Mutational series of a minibinder against a putative Helicobacter protein

The target is a Helicobacter protein annotated as "Putative", possibly represented here by a single domain.

Target sequence: MRFALGLAVLLALAGCENKQEKPKESAPPVWHFLDQNHQELQLKGTGESLEILAKASMPALIMILDLSPKNTAYIPLFNHLQAQFKEVHFLALLNKAYTQEQIDNYAKTHKPHFALFNPMDQSPFAVAFKNRAWSLPYFLLYDKQGHLVQTYRGVILEEMLAKDLQDLIETERK

Starting binder sequence: DEDEEGLTGEERKLLRMMKRAKKILKKLKKGYGGKEFEKMKSELTDNFKETYGEKNLKKYLDWLKRNS

In silico complex, binder last:
Amino acid sequence: MRFALGLAVLLALAGCENKQEKPKESAPPVWHFLDQNHQELQLKGTGESLEILAKASMPALIMILDLSPKNTAYIPLFNHLQAQFKEVHFLALLNKAYTQEQIDNYAKTHKPHFALFNPMDQSPFAVAFKNRAWSLPYFLLYDKQGHLVQTYRGVILEEMLAKDLQDLIETERK
Amino acid sequence: DEDEEGLTGEERKLLRMMKRAKKILKKLKKGYGGKEFEKMKSELTDNFKETYGEKNLKKYLDWLKRNS
């Protein structure tokens, strides 16, 4: 019996039924990114969970970076890991919006074998990850179900990430 | 590598990782001021603990003292 109409709904707002939509954390926002090739990425989540829209369900390693030389040193690391682990989504997300020209020039110079995703919305990503972007590069590892498994900030070795990726894939293979 | 004689495959991988971590710390110490270096050292230590666990972190820190 669905009623829904009209008058009673307005008056019932006084707390009888929780039918109204709260524009709060009950529905995580969707973040939009655009890479150097104008390809879009849409992510949904709260930091502890992640959904990559229109992508197969696989583990994901996210690298949040800026274009500084310190973070640039991780481009080869991410290239190597992506080549080694075909069963994992590798997503490089820029910590803030850059111009497309900046990203194009950066990609031509440093030759990532992956997309560099520029956020299209002002800082909604920083809110979702609570200032973790200030310890760059910042890595987040998600399992196949989109649950956060581990985070890494700043200085890390490729072999540490590779070990955790291998362990995760083996666990998921059950 | 002769240091790896008698070690299991997992122990050899851990030893190689500890050696790489030491090399990175050495480079960072040359390139960064004291405050920045200590932050980076802490970051590497934290990531090592997350990946290899508390027991192996202790082995690394003890090994690092003996081999620094």
């Amino acid at each position: 019996m669905r009623f829904a109409l009209g008058l009673a709904v307005l008056l019932a707002l006084a707390g009888c039924e929780n039918k109204q939509e709260k524009p709060k954390e009950s529905a995580p926002p969707v973040w939009h990114f655009l890479d150097q090739n104008h390809q879009e990425l849409q992510l949904k989540g709260t930091g502890e969970s992640l959904e990559i829209l229109a992508k197969a369900s696989m583990p994901a390693l996210i690298m949040i970076l800026d274009l500084s030389p310190k973070n640039t040193a991780y481009i080869p690391l991410f290239n190597h890991l992506q080549a080694q682990f075909k069963e994992v989504h590798f997503l490089a997300l820029l910590n803030k919006a850059y111009t497309q020209e900046q990203i194009d020039n950066y990609a031509k110079t440093h030759k990532p074998h992956f997309a560099l995703f520029n956020p299209m919305d002002q800082s909604p990503f920083a809110v979702a990850f609570k200032n973790r972007a200030w310890s760059l590069p910042y890595f987040l590892l998600y399992d196949k179900q989109g649950h956060l498994v581990q985070t890494y900030r700043g200085v890390i070795l490729e072999e540490m990430l590779a070990k955790d990726l291998q362990d995760l894939i083996e666990t998921e293979r059950k | 590598d002769e240091d790896e004689e008698g070690l299991t495959g997992e122990e050899r991988k851990l030893l190689r990782m500890m050696k790489r971590a030491k090399k990175i710390l050495k480079k960072l110490k040359k390139g960064y001021g004291g405050k920045e270096f200590e932050k980076m050292k802490s970051e590497l230590t934290d990531n090592f603990k997350e990946t290899y666990g508390e027991k192996n972190l202790k082995k690394y820190l003890d090994w690092l003292k003996r081999n620094s």

All structures and outcomes described here come from computation, and none has been measured.

Round 1. The mutation N47Y is made in the starting design, the initial baseline. Binder Asn47, on helix 2, rests against target Tyr152 and Ile156 and hydrogen-bonds to the backbone of target Arg153 and Val155. As modeled, the change appears to impair binding severely, and it is dropped. The variant has no reliable placement on the target. A bulky ring probably cannot reproduce the backbone hydrogen bonds of a small amide.

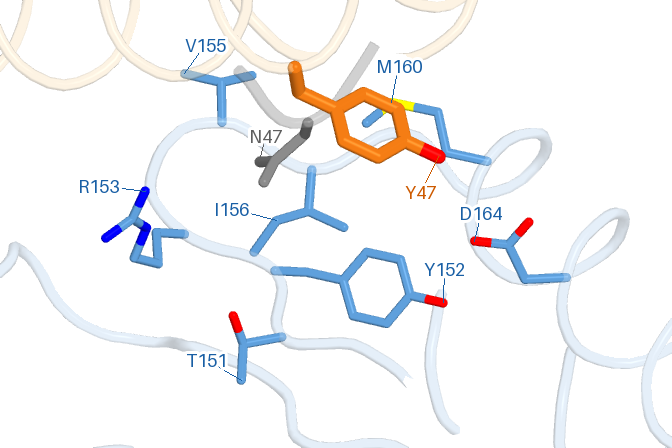
N47Y, with the old side chain in gray, the new one in orange and target residues, including Tyr152, Arg153, Val155 and Ile156, in blue. Here and below, any dashes link polar atoms that lie close in one sampled model; some don't hold up in repeat predictions, and the text doesn't count them.

Round 2. N47T replaces the same backbone-binding asparagine with a small, branched residue bearing a hydroxyl. The likely effect is that predicted binding gets much weaker, so the baseline stands. No dependable bound arrangement emerges. Polarity and modest size seem insufficient here, perhaps because threonine lacks the reach and geometry of the amide.

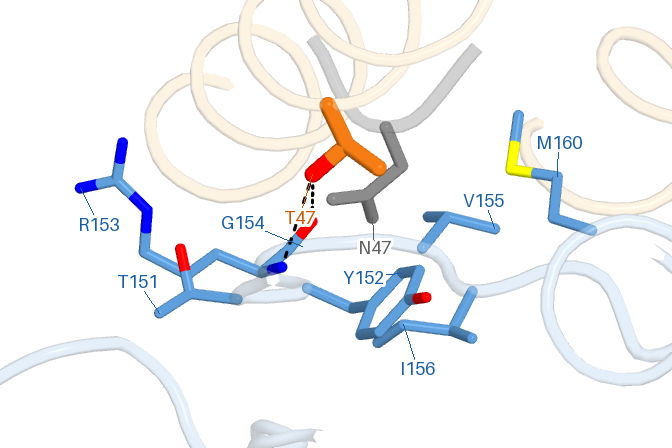
N47T beside the target segment from Thr151 to Ile156.

Round 3. Y52D alters binder Tyr52, a helix 2 residue that lies against target Lys163. The variant is expected to bind less avidly than the baseline and is not kept. Its position on the target is uncertain. Although aspartate could in principle pair with lysine, the result suggests that a broad ring against the lysine side chain is worth more than a short acid nearby.

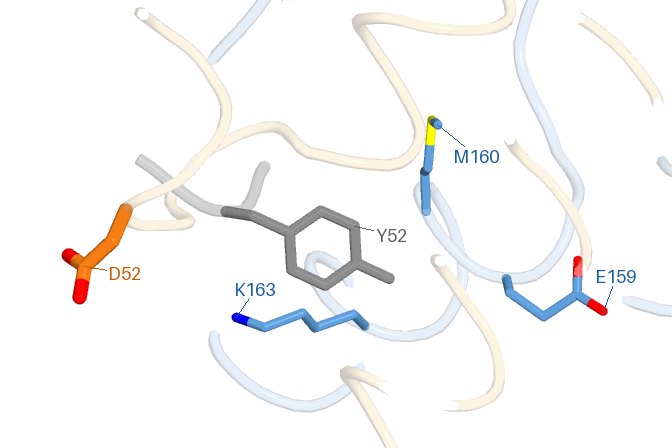
Y52D laid onto the earlier design's pose, with target Glu159, Met160 and Lys163.

Round 4. G substitution at position 47, N47G, removes the binder side chain that meets target Tyr152, Ile156 and the adjoining backbone. The prediction amounts to a large loss for binding, and asparagine stays. The modeling settles on no convincing complex. Glycine cannot cause crowding, so the loss plausibly reflects the missing amide, with added helix flexibility as a possible further cost.

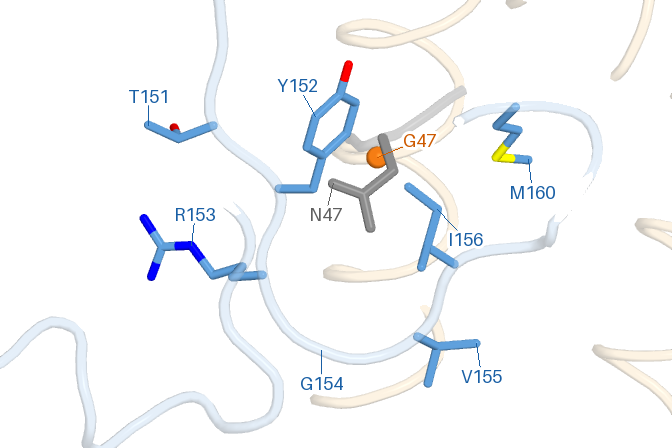
N47G superimposed on the earlier design's pose, near target Tyr152, Arg153, Val155 and Ile156.

Round 5. M17K places a positive charge on helix 1, where binder Met17 touches target Leu157, Glu159 and Met160. Once it is made, the binder is predicted to grip the target far more loosely than the baseline does, and the mutation is discarded. The lysine's contacts cannot be assigned with confidence. The cost of holding a charge beside the nonpolar Leu157 and Met160 may outweigh any attraction to Glu159.

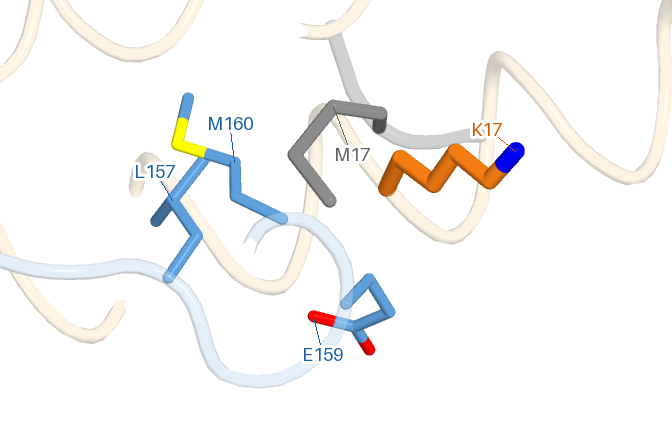
M17K with target Leu157, Glu159 and Met160.

Round 6. F48L exchanges the ring of binder Phe48, which sits on helix 2 against target Met160, for a smaller aliphatic group. Computed binding under this mutation is impaired, and phenylalanine is retained. No trustworthy pose is obtained. Since leucine is also hydrophobic, the size or flat shape of the ring probably matters.

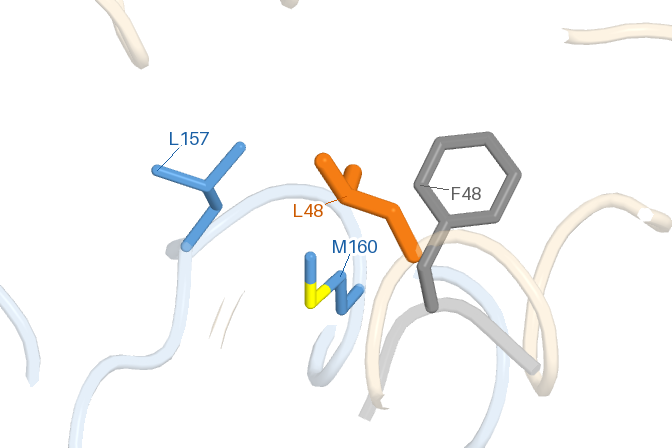
F48L with target Leu157 and Met160.

Round 7. N47D converts the amide of binder Asn47, hydrogen-bonded to the backbone of target Arg153 and Val155, into a carboxylate of nearly the same shape. In the model it appears to impair binding, though less severely than tyrosine, threonine or glycine, and the baseline is unchanged. The bound geometry is again unresolved. Aspartate may preserve some of the fit and can accept hydrogen bonds, but it cannot donate one to a backbone carbonyl.

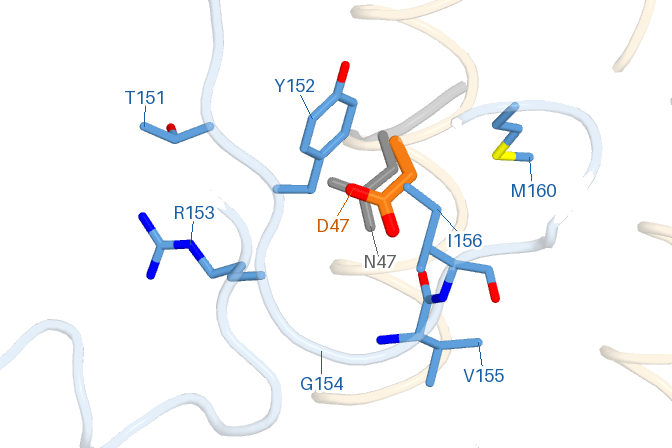
N47D laid onto the earlier design's pose, alongside target Tyr152 through Ile156.

Round 8. I24T puts a smaller, more polar residue in place of binder Ile24, which contacts target Leu157 from helix 1. The expected effect is that binding gets stronger, and this variant becomes the baseline. Thr24 still leans on Leu157, so a large hydrophobic residue is evidently not required for the contact. The unchanged partner does not explain the gain.

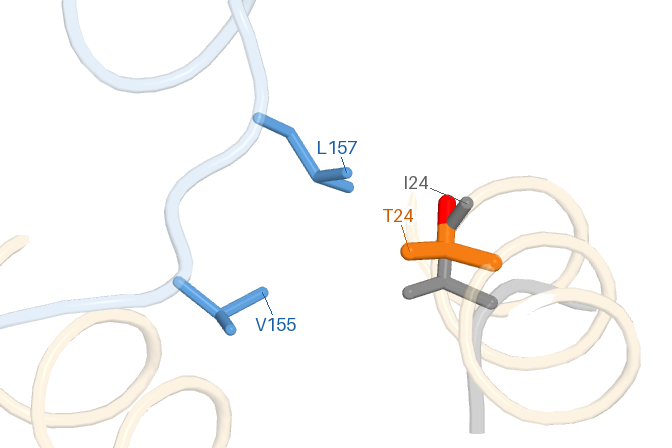
I24T with target Val155 and Leu157.

Round 9. M17V, added to the I24T design, shortens the binder methionine that spans target Leu157, Glu159 and Met160. By prediction, this binder should bind more avidly than the baseline, and M17V/I24T is carried forward. Val17 touches only Glu159, so more extensive contact does not account for the improvement. Taken with the lysine result, this suggests that a compact, uncharged residue is easier to accommodate here than a long, flexible one.

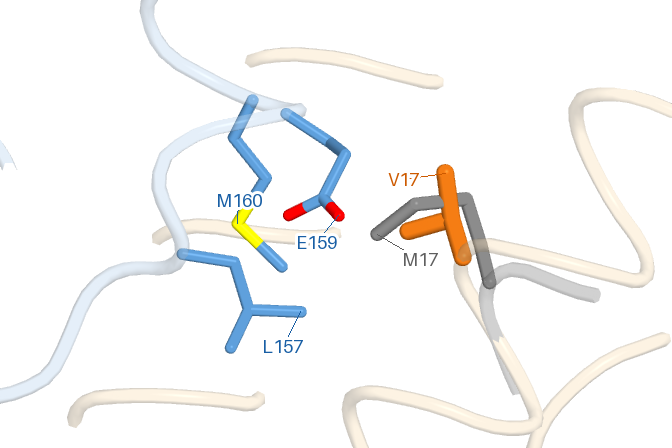
M17V beside target Leu157, Glu159 and Met160.

Round 10. T51K lengthens binder Thr51 on helix 2, which touches target Met160, Lys163 and Asp164 and hydrogen-bonds to the last of these. The prediction reads as essentially neutral for binding, and threonine is kept. Lys51 has the same neighbors and forms a salt bridge with Asp164. Elsewhere, binder Tyr32 reaches target Lys70, while target Met160 gains binder Tyr52 as a partner and loses binder Leu44. The salt bridge may simply replace the hydrogen bond at similar value.

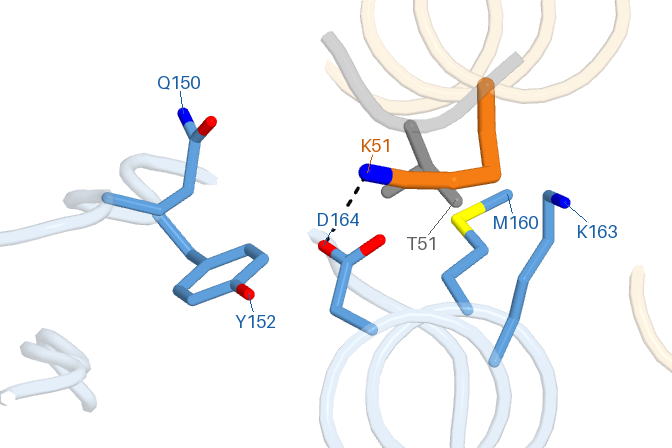
T51K with target residues including Met160, Lys163 and Asp164.

Round 11. T51Y installs an aromatic ring in place of the same threonine, next to target Met160, Lys163 and Asp164. With this change, the binder is expected to hold the target about as tightly as the baseline, which remains in place. Tyr51 contacts target Ile156, Met160 and Asp164 and keeps the hydrogen bond to Asp164. Binder Tyr32 meets target Lys70, and binder Asn47 and Tyr52 meet Met160. In exchange, binder Leu44 leaves Met160, binder Tyr52 leaves Lys163, and binder Glu43 loses its hydrogen bond to the backbone of target Val155. These shifts seem to cancel, at a position that tolerates varied donors to Asp164.

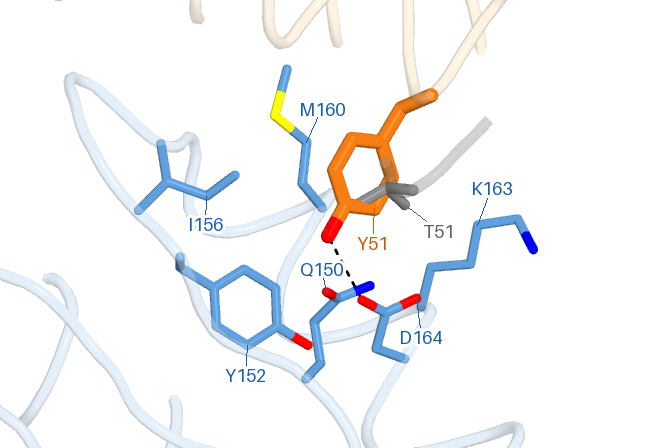
T51Y with target residues including Ile156, Met160, Lys163 and Asp164.

Round 12. F48V substitutes a short, branched side chain for the binder phenylalanine lying against target Met160. Modeled binding under this mutation is greatly impaired, and it is not adopted. Val48 still reaches Met160, now joined by binder Tyr52. However, binder Val17 separates from target Glu159, and binder Thr51 loses contact with target Asp164, hydrogen bond included. Together with the leucine result, this suggests that the bulk of Phe48 helps hold the surrounding interface in position.

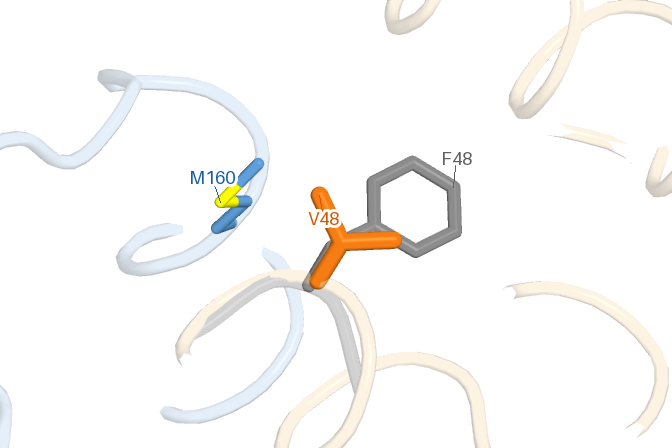
F48V beside target Met160.

Round 13. N47V puts a nonpolar side chain where binder Asn47 contacts target Tyr152 and Ile156 and bonds to the neighboring backbone. The modeled change appears to weaken binding sharply, and the baseline holds. The variant cannot be placed reliably on the target. Valine is close to asparagine in size but has no side-chain hydrogen bonding, which supports the inference that the amide itself is needed.

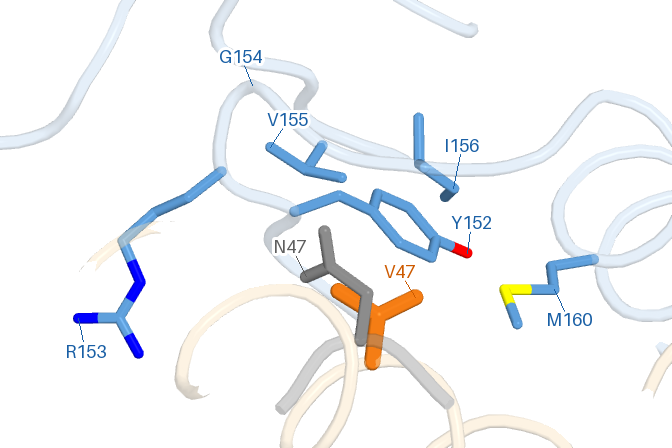
N47V with target Tyr152 through Ile156 and Met160.

Round 14. E50K reverses the charge of binder Glu50, a helix 2 residue that only grazes target Gln150. The predicted effect is that binding gets much stronger, making M17V/I24T/E50K the baseline. Lys50 lies against Gln150 and hydrogen-bonds to the backbone of target Thr151. Binder Lys39 and Glu43 also acquire hydrogen bonds to target Ser135. Lysine is longer than glutamate and can donate to a backbone carbonyl, so it probably extends the attachment of helix 2 along the target strand.

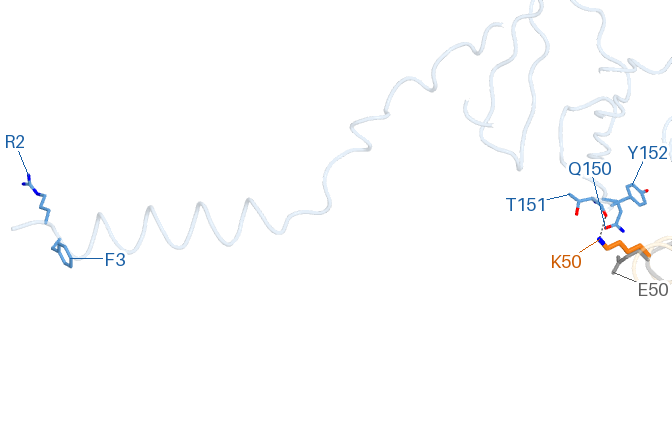
E50K with target Gln150, Thr151 and Tyr152, as well as Arg2 and Phe3.

Round 15. Y60F removes the hydroxyl from binder Tyr60, on helix 3, which has no persistent contact with the target. The variant should, by computation, bind about as avidly as the baseline, and it is not carried forward. Phe60 likewise makes no lasting contact, which is presumably why the hydroxyl matters little.

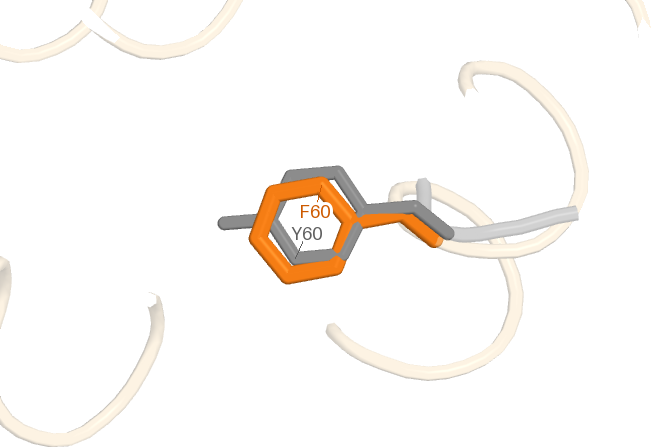
Y60F, with no target residue near enough to be drawn.

Round 16. L28F enlarges binder Leu28, the helix 1 residue resting on target Val155. On the model's evidence, this is neither a gain nor a loss for binding, and leucine stays. Phe28 maintains the Val155 contact, while binder Thr24 parts from target Leu157 and binder Lys39 loses its hydrogen bond to target Ser135. Either hydrophobic residue seems adequate to cover Val155, and the lost contacts may be minor or compensated.

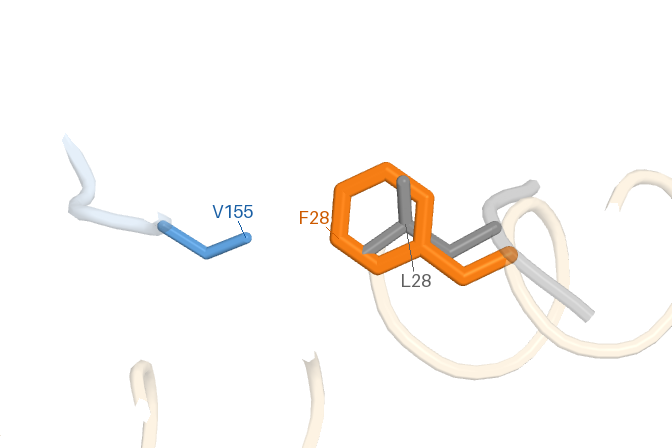
L28F beside target Val155.

Round 17. R20S shortens binder Arg20 on helix 1, which lies along target Leu157 and forms a salt bridge with target Glu159. After this mutation, the binder is predicted to grip about as tightly as the baseline does, so arginine is retained. Ser20 hydrogen-bonds to Glu159, and binder Leu44 picks up contact with Leu157. These replacements may offset the loss of the long, charged side chain.

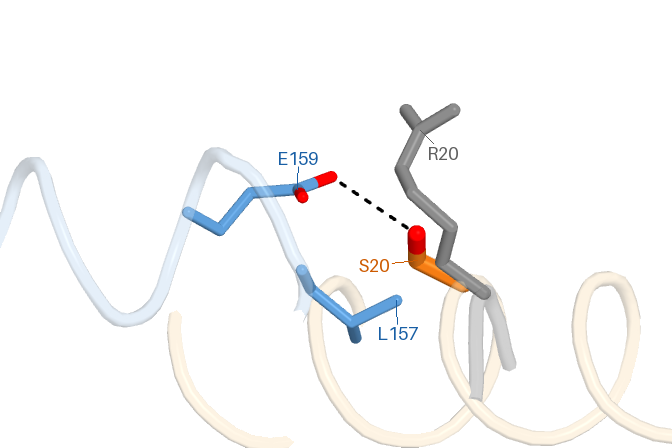
R20S with target Leu157 and Glu159.

The best design of the series is M17V/I24T/E50K. It is predicted to bind far better than the starting design, and its interface is modeled with confidence.

Final binder sequence: DEDEEGLTGEERKLLRVMKRAKKTLKKLKKGYGGKEFEKMKSELTDNFKKTYGEKNLKKYLDWLKRNS

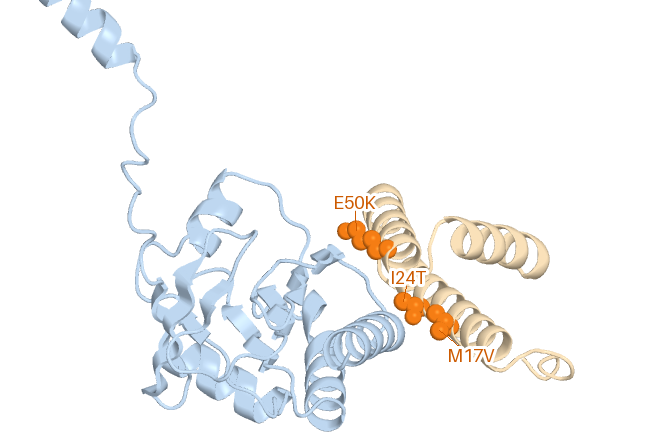
The whole final complex, with the target in pale blue, the binder in pale orange and the side chains that differ from the start as orange spheres.

Against this target, the predictions favor a binder whose helix 2 hydrogen-bonds to the backbone of the target segment from Thr151 to Val155 and covers the nonpolar surface of target Val155, Ile156 and Met160. Binder position 47 calls for asparagine, position 48 for the bulk of phenylalanine, and position 50 for a long donor such as lysine. Tyrosine is preferred to aspartate at position 52, while position 51 accepts threonine, lysine or tyrosine, each engaging target Asp164. In the final model, binder Met40 and Leu44 add packing on target Val155, binder Glu43 bonds to target Ser135 and the Val155 backbone, and binder Glu36 pairs with target Lys70, although these positions are untested.

On binder helix 1, the predictions favor compact, uncharged residues at positions 17 and 24, namely valine and threonine. Position 28 can present leucine or phenylalanine to target Val155, and position 20 can offer arginine or serine to target Glu159. The binder changes to avoid, by prediction, are replacing Asn47, shrinking Phe48, placing lysine at position 17, and having an acidic residue at position 50 or 52.